Mutating a nanobody against ribosome-binding factor A

The target is ribosome-binding factor A from Gammaproteobacteria.

Target sequence: MPREFTRSDRVSDAIQRLLGQLIPQEIRDPRVGMVNINGVTVTRDMAYAKVYVTFVGMQDEQASLDAAAVLNKASGFLRTFLAKELSMRTVPKLQFIYDKSAIRGQELSFLIDRAIAEDREHHQDEDDLESGDDEAGNK

Starting nanobody, numbered sequentially rather than by an antibody scheme: EVQLVESGGGLVQPGGSLTLSCAASGFTFSSYAMAWYRQAPGKKRELVAYISIRGLADYMKSVKGRFTISRDNAKNSVYLQMNSLRAEDTAVYYCAADNFSTDDFYWGQGTLVTVSS

The two are predicted to dock like this:
């Protein structure tokens, strides 16, 4: 029996999946580029949805904040598509938030990869096979 | 009485294909988003594929390009085409229906897919 699937959980998941498809299809502003949607949280009253985003290949924090601002200006437009796809008369108001914590995670992964590469240079007699799939346990 | 009845599961070799079907009754099918979930032994149930009421589809990363969800509102049915099957795809697959307007959510009984290595 499913137990942890509240309405807000299901709506959050649906918004995340739909926005992942809708943003590349409907948002043509070049400042946005490719967007990662890291998570969506919806308030219990269904009034607001916080959408945590990062932007692929964007190193400048200000450029990322500007891209998030473009998405926030487009939130009403995106809500109209969500309303159709969810068949909801009232969709939560979208707030796009640049997710600095995801960037910190990538920086840590880079530092770990660099340390591993330097260690391999010091241990030439070890053959480490790199698996093709790297599932980060803390996503 | 609401019913979601899955079929099409079975035993298949790695690299093989299966088509899962889910027949729905007891509700207005066209008003529900549809999804396939799966649960492997000892694992939590996970969303595999999602299709909105208007046909917008999305997939979990490990199945993108291999699985295709589709719906046929005239037949009150949703399908999962599963290609290039891997041992990791072995699970019980569940059909689900979700109406966000009425907050109605239904599960099917599940159909077993076994991919033998």
């Amino acid at each position: 029996m499913p137990r942890e699937f509240t309405r807000s959980d299901r709506v959050s998941d649906a918004i995340q999946r739909l926005l992942g498809q809708l943003i590349p299809q409907e948002i043509r502003d070049p400042r946005v580029g490719m967007v990662n949607i890291n998570g969506v949280t919806v308030t219990r009253d269904m009034a607001y949805a916080k959408v945590y985003v990062t932007f692929v290949g964007m190193q400048d924090e200000q450029a990322s904040l500007d891209a998030a601002a473009v998405l926030n200006k487009a939130s009403g437009f995106l809500r109209t598509f969500l309303a159709k796809e969810l068949s909801m008369r009232t969709v939560p108001k979208l707030q796009f938030i640049y997710d600095k914590s995801a960037i910190r995670g990538q920086e840590l992964s880079f530092l770990i990869d660099r340390a591993i590469a330097e260690d391999r240079e010091h241990h030439q007699d070890e053959d480490d096979l790199e698996s093709g799939d790297d599932e980060a346990g803390n996503k | 009485e609401v019913q979601l009845v899955e079929s099409g599961g079975g035993l298949v070799q790695p690299g093989g294909s299966l088509t899962l079907s889910c027949a729905a009754s007891g509700f207005t099918f066209s008003s529900y988003a549809m999804a396939w979930y799966r649960q492997a032994p000892g694992k939590k149930r996970e969303l595999v594929a999602y299709i909105s009421i208007r046909g917008l589809a999305d997939y979990m990363k490990s199945v993108k390009g291999r699985f295709t969800i589709s719906r046929d509102n005239a037949k009150n049915s949703v399908y999962l085409q599963m290609n290039s099957l891997r041992a990791e795809d072995t699970a019980v697959y569940y059909c689900a229906a979700d109406n966000f307007s009425t907050d109605d959510f239904y599960w099917g009984q599940g159909t077993l897919v076994t991919v033998s290595s």

All structures and changes in binding described here are computed predictions, not laboratory measurements.

The starting nanobody is the first template, and its D98E mutant is predicted to bind more weakly. Asp98, in CDR3, forms a salt bridge with the target's Arg10, and the longer glutamate keeps it. Elsewhere, framework Tyr37 loses its contact with target Phe5. The extra length may nudge the binder out of place, but the local contacts do not explain the drop.

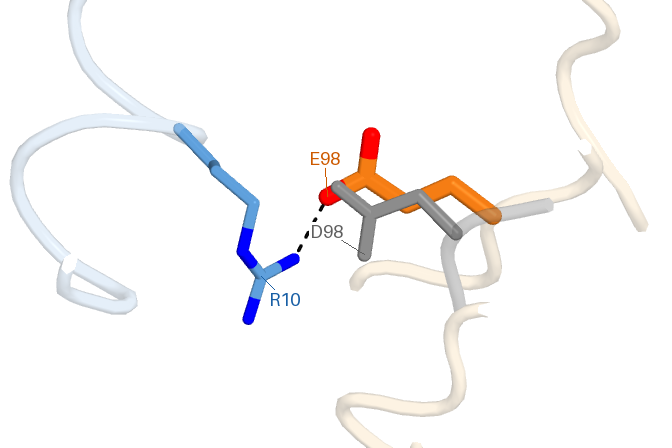
D98E beside target Arg10, with the old side chain in gray, the new one in orange and the target in blue. In every panel, a dashed line is a polar contact in that particular model; the text follows the consensus of the predictions, so the two can differ.

F105D, also in CDR3, ranks lower than the template. The phenylalanine ring lies against target Arg10, whereas the aspartate hardly reaches it, and the binder's Asp103 loses its salt bridge to that arginine. An opposite charge nearby seems a poor trade for direct packing.

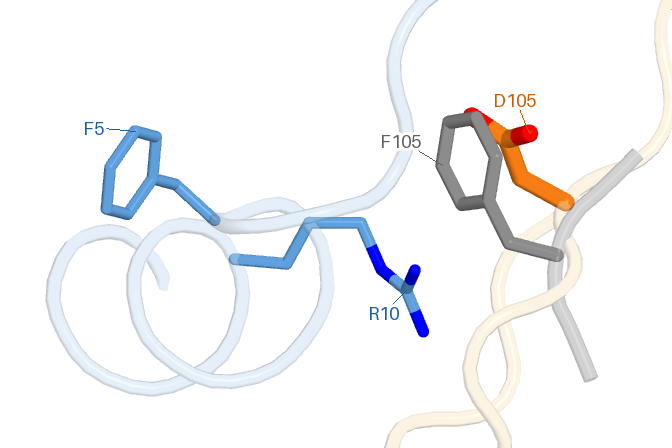
F105D with target Phe5 and Arg10.

The mutant A57L/D58S/D104E/F105Y is expected to be a weaker binder. In CDR2, Ser58 still touches target Arg17 but lacks the aspartate's salt bridge to it and its hydrogen bond to target Gln21. Binder positions 57 and 104 make little or no contact either way, while Tyr105 adds packing against target Phe5. The lost polar bonds may contribute, though no mutation can be singled out.

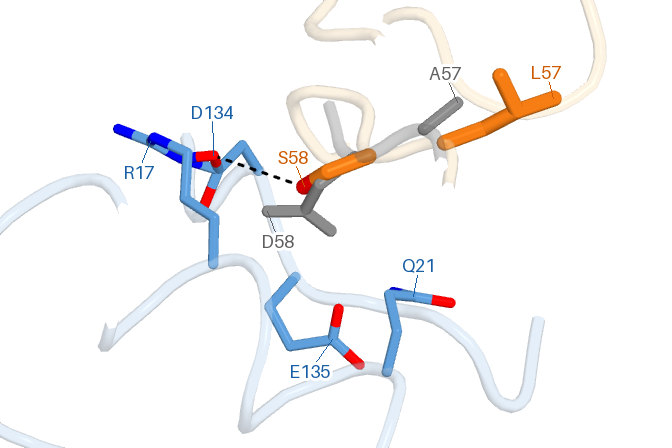
D58S and A57L with target residues including Arg17 and Gln21.

S52P/R54N is predicted to destabilize the complex severely. In the template's CDR2, Ser52 hydrogen-bonds to target Glu85, and Arg54 rests against target Lys84 and Glu85. Proline cannot donate that bond and touches target Leu18 instead, while Asn54 makes only a backbone hydrogen bond to Glu85. The binder's Leu56 also comes away from target Leu18 and Leu22, suggesting that the loop sits differently.

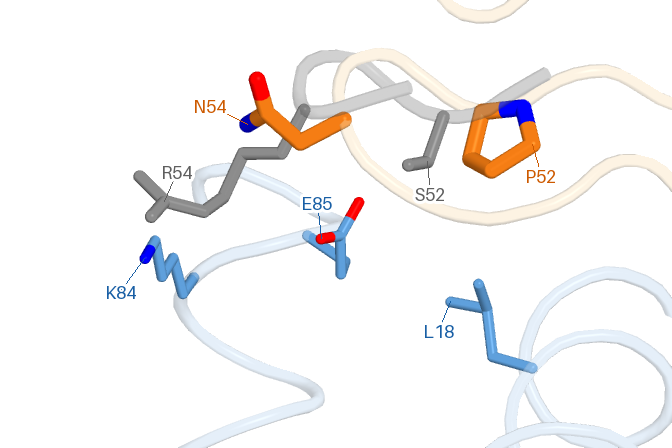
R54N and S52P near target Leu18, Lys84 and Glu85.

Weaker binding is predicted for I53L/F105W. Both new side chains gain contacts: Leu53 in CDR2 adds target Glu85 to Ser87, and Trp105 covers target Phe5 as well as Arg10. However, binder Tyr37 leaves Phe5, and binder Asp103 loses its hold on target Arg7 and Arg10. Local gains can apparently be outweighed by losses elsewhere.

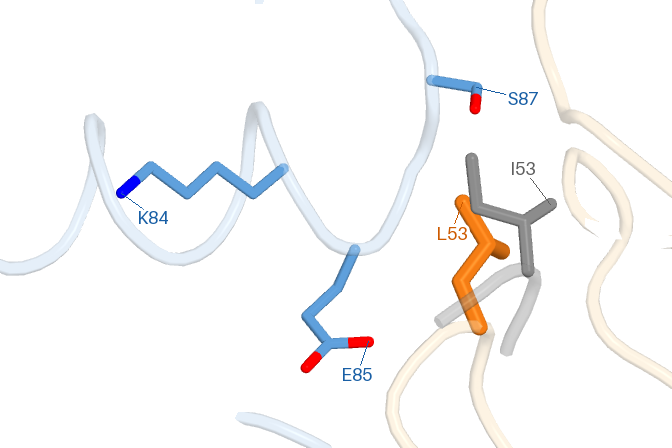
I53L with target Lys84, Glu85 and Ser87.

D103Q ranks higher and becomes the template. Asp103, in CDR3, leans on target Arg7 and forms a salt bridge with target Arg10. Glutamine retains the first contact and gives up the second, so the contacts offer no clear reason for the gain. This particular salt bridge appears dispensable.

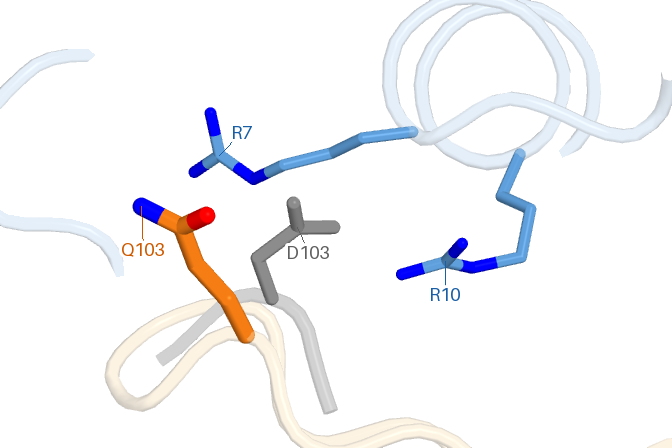
D103Q beside target Arg7 and Arg10.

On this template, D98N/F105M is predicted to bind much more weakly. Neutral Asn98 loses the salt bridge to target Arg10 and only grazes it. Met105 stays against Arg10 but misses target Phe5, which the phenylalanine now reaches in the template. With binder position 103 already neutral, removing Arg10's remaining acidic partner may be costly, although the lost ring could matter too.

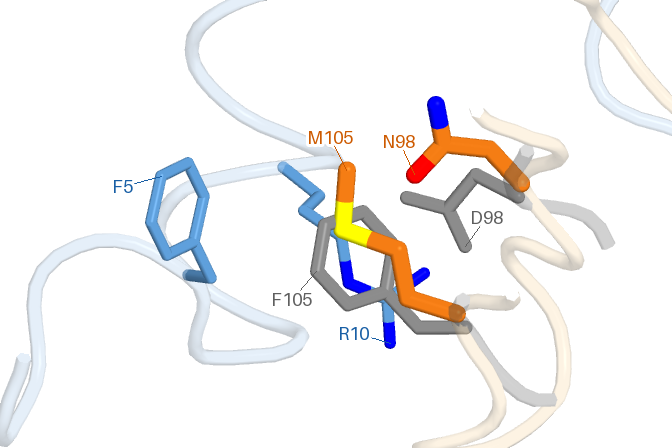
F105M and D98N with target Phe5 and Arg10.

D58G/F100W is predicted to stabilize the complex, and both mutations are carried forward. In CDR3, Phe100 contacts target Arg10, Val11, Ala14, Leu86 and Met88, a largely hydrophobic patch. The bigger tryptophan keeps Val11, Leu86 and Met88 and reaches target Ile15. Gly58 gives up the aspartate's bonds to target Arg17 and Gln21.

The binder also shifts as a whole. Its Ile53 pairs backbone to backbone with target Glu85, and framework Leu47 and Met60 make new contacts with Arg17, while its Tyr50 leaves Arg17 and its Asp98 leaves Arg10. The larger ring and the space opened at position 58 may together permit a better fit, but their effects cannot be separated.

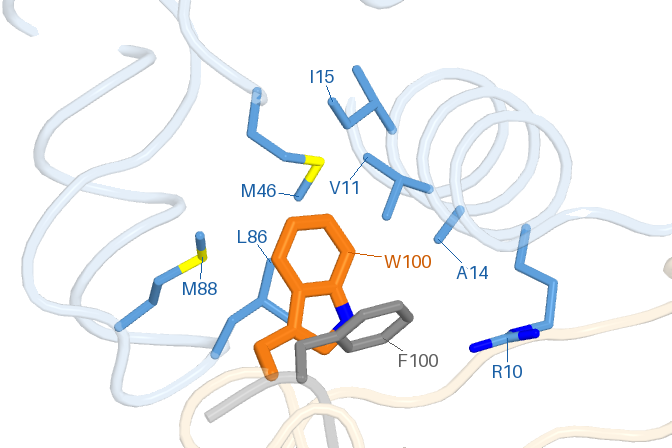
F100W among target residues including Val11, Ile15, Leu86 and Met88.

W100K ranks far lower than the new template. The mutant cannot be placed reliably on the target, so its contacts are unknown. Trp100 sits among target Val11, Ile15, Leu86 and Met88, and a flexible, charged lysine is presumably ill suited to those nonpolar surroundings.

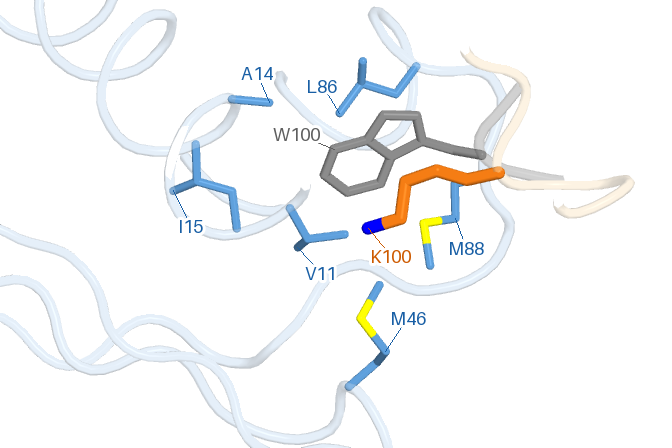
W100K overlaid on the template's pose, near target Val11, Ile15, Leu86 and Met88.

A much weaker binder is expected from S52R/W100I. Its binding position is uncertain, leaving only the old contacts to reason from. Isoleucine is hydrophobic but may be too small to fill the tryptophan's place, and a bulky arginine replaces the serine that bonds to target Glu85. Either change could be responsible.

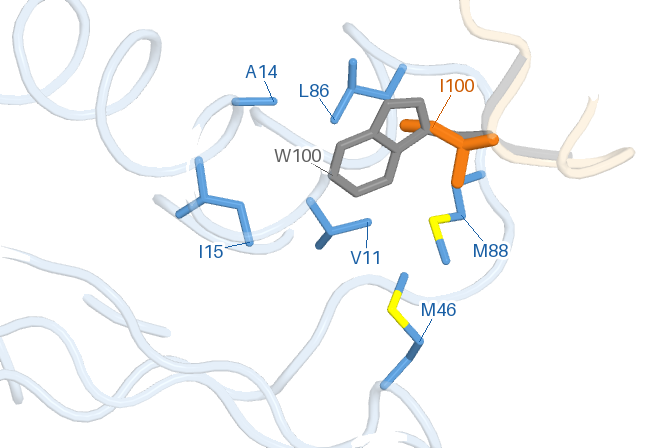
W100I overlaid on the template's pose, with target Val11, Ile15, Leu86 and Met88.

G58E/Y59F is predicted to destabilize the complex greatly, and no dependable arrangement emerges. In the template, these CDR2 residues only brush the target helix around Arg17. An aspartate at position 58 fits the starting pose, but the shifted binder may no longer have room for a side chain there. The loss of Tyr59's hydroxyl is not tested separately.

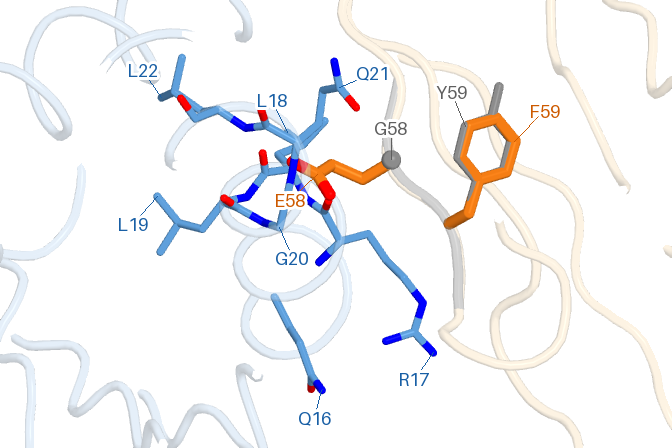
G58E and Y59F overlaid on the template's pose, along target Gln16 to Leu22.

S52G/L56F/S101A/Q103D is predicted to bind more tightly and takes over as the template. Phe56 keeps the leucine's contacts with target Leu18, Gln21, Leu22 and Glu85 and extends to target Phe81, plausibly filling that partly hydrophobic surface better. The restored Asp103 forms salt bridges with target Arg7 and Arg10. Gly52 and Ala101 surrender the serines' hydrogen bonds to target Glu85 and Ser87, and binder Trp100 loses target Ile15, but binder Arg54 and Gly55 gain backbone hydrogen bonds to Glu85.

The credit belongs to the set. Since glutamine outranks aspartate at position 103 in the starting design, either that preference depends on the surroundings or the other mutations outweigh the reversal.

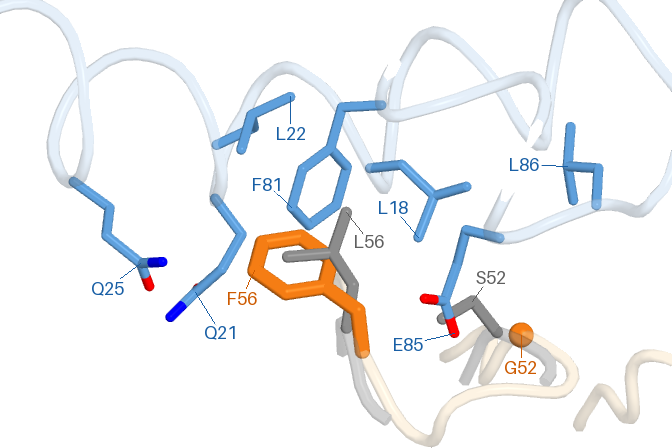
L56F and S52G with target residues including Leu18, Leu22, Phe81 and Glu85.

I53H/G58Y ranks far lower, with a modelled position too uncertain to interpret. The template's Ile53 holds target Glu85 through its backbone, which histidine could in principle also do. Gly58 lies close to target Arg17, Leu18 and Gln21, where a tyrosine might crowd the helix, though the histidine may share the blame.

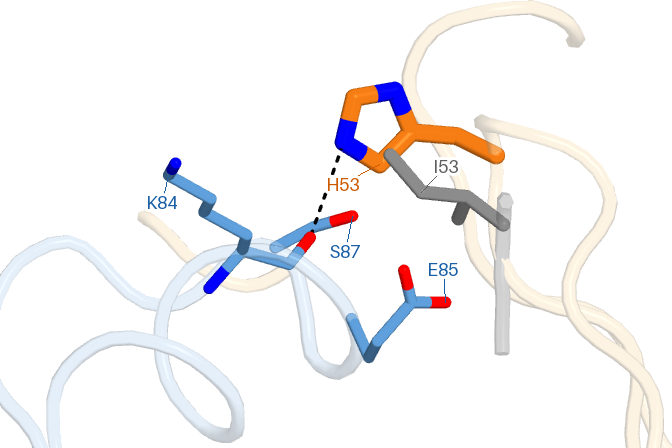
I53H beside target Lys84, Glu85 and Ser87.

Much weaker binding is also predicted for I53H/G58Y/D98I/D103V, again without a trustworthy structure. In the template, Asp98 has regained its salt bridge to target Arg10, and Asp103 pairs with target Arg7 and Arg10. Isoleucine and valine cannot replace those charges. Their own cost is unclear, however, because I53H/G58Y alone already ranks far lower.

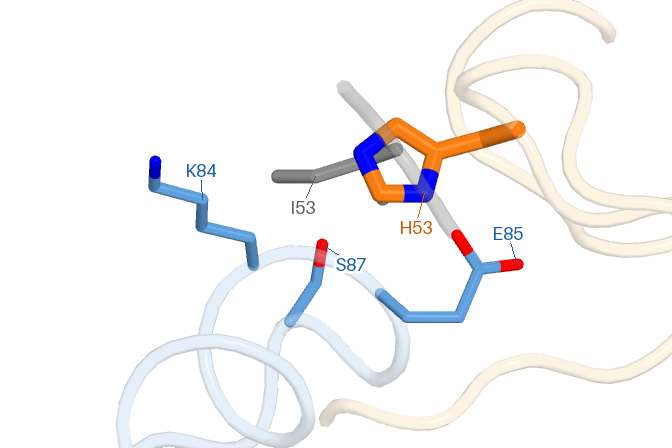
The I53H site of this mutant, with target Lys84, Glu85 and Ser87.

I53H/R54E/G55H/D98N is expected to be a far weaker binder. The CDR2 backbone still bonds to target Glu85, and His53 adds packing against target Leu86 and Ser87. Glu54, though, loses the arginine's contact with target Lys84 and brings a negative charge next to Glu85. In CDR3, Asn98 reduces the salt bridge with target Arg10 to a hydrogen bond. Poorer charge matching at both sites is a plausible cause.

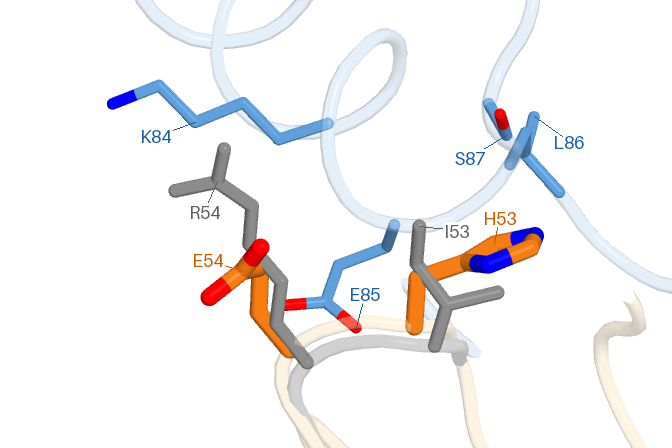
I53H and R54E with target Lys84, Glu85, Leu86 and Ser87.

The mutant I53L/F56S/Y59R/F105E ranks lower. Ser56 hydrogen-bonds to target Glu85 but abandons the ring's contacts with target Leu18, Gln21, Leu22 and Phe81. Glu105 gains a salt bridge to target Arg10 and loses target Phe5. Leu53 adds packing around target Leu86, and Arg59 stays peripheral. The new contacts seem not to repay the loss of the aromatic rings.

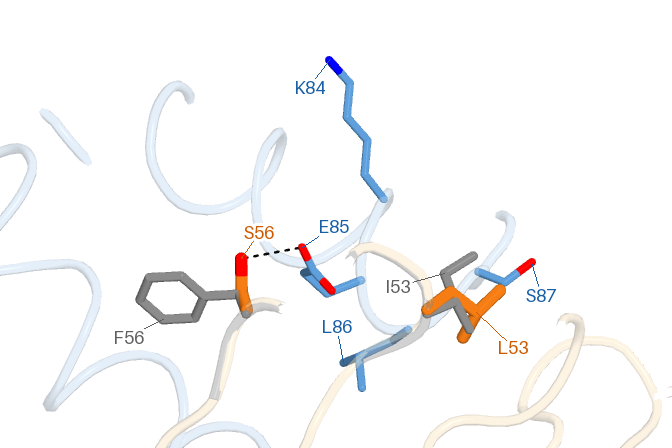
F56S and I53L near target Lys84 to Ser87, with the template overlaid on the mutant's pose.

D103E leaves predicted binding about unchanged, so the template stays. Glutamate still lies against target Arg7 but lacks the aspartate's salt bridges to Arg7 and Arg10. As with D103Q, this suggests that ion pairs from binder position 103 add little, perhaps because water competes for the charges.

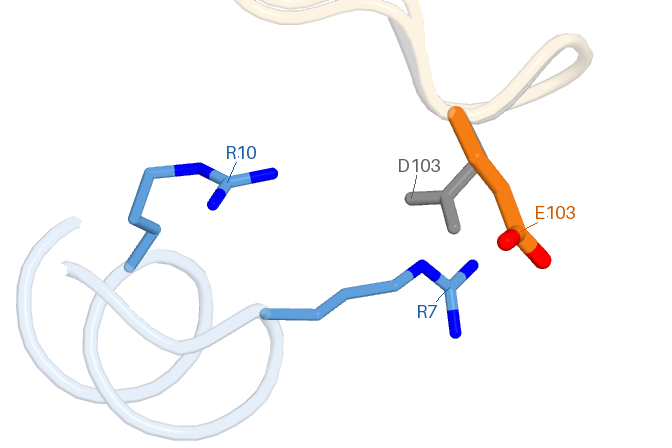
D103E with target Arg7 and Arg10.

The best design is therefore the template carrying S52G/L56F/D58G/F100W/S101A, with position 103 back at its original aspartate. It ranks far higher than the starting nanobody, and its interface is predicted with confidence.

Final sequence: EVQLVESGGGLVQPGGSLTLSCAASGFTFSSYAMAWYRQAPGKKRELVAYIGIRGFAGYMKSVKGRFTISRDNAKNSVYLQMNSLRAEDTAVYYCAADNWATDDFYWGQGTLVTVSS

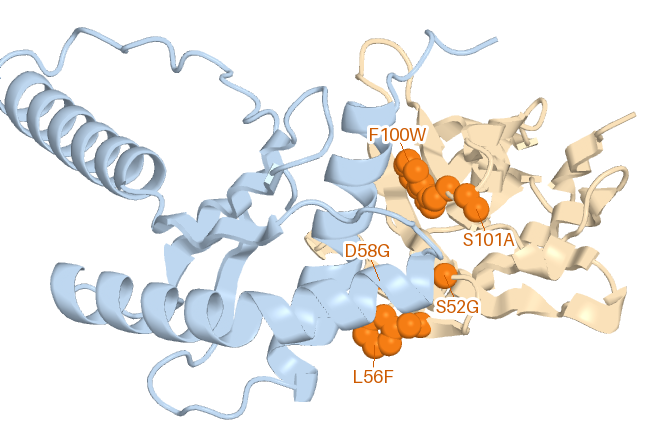
The final complex, with the target in pale blue, the binder in pale orange and side chains that differ from the start as orange spheres.

Against this target, the predictions favor aromatic side chains over the hydrophobic surfaces. The binder's Trp100 covers target Val11, Leu86 and Met88, and its Phe56 covers target Leu18, Leu22 and Phe81, although each arrives alongside other mutations. Its Phe105 joins framework Tyr37, Arg45 and Trp107 around target Phe5. Every mutant that puts a nonaromatic residue in place of a ring at 56, 100 or 105 ranks lower.

Among polar contacts, the predictions favor keeping the binder's Asp98 opposite target Arg10, where even glutamate ranks lower, and keeping Ile53, Arg54 and Gly55, whose backbone holds target Glu85. Binder position 103 is more forgiving, accepting aspartate, glutamate or glutamine in the settings tried. Small residues appear to suit binder position 52, and glycine appears to suit position 58 once Trp100 is present. The changes to avoid, judging mostly from combined mutations, are added bulk at those two positions, a charge at 100, an acid at 54 beside target Glu85, and polar contacts gained at the expense of aromatic packing.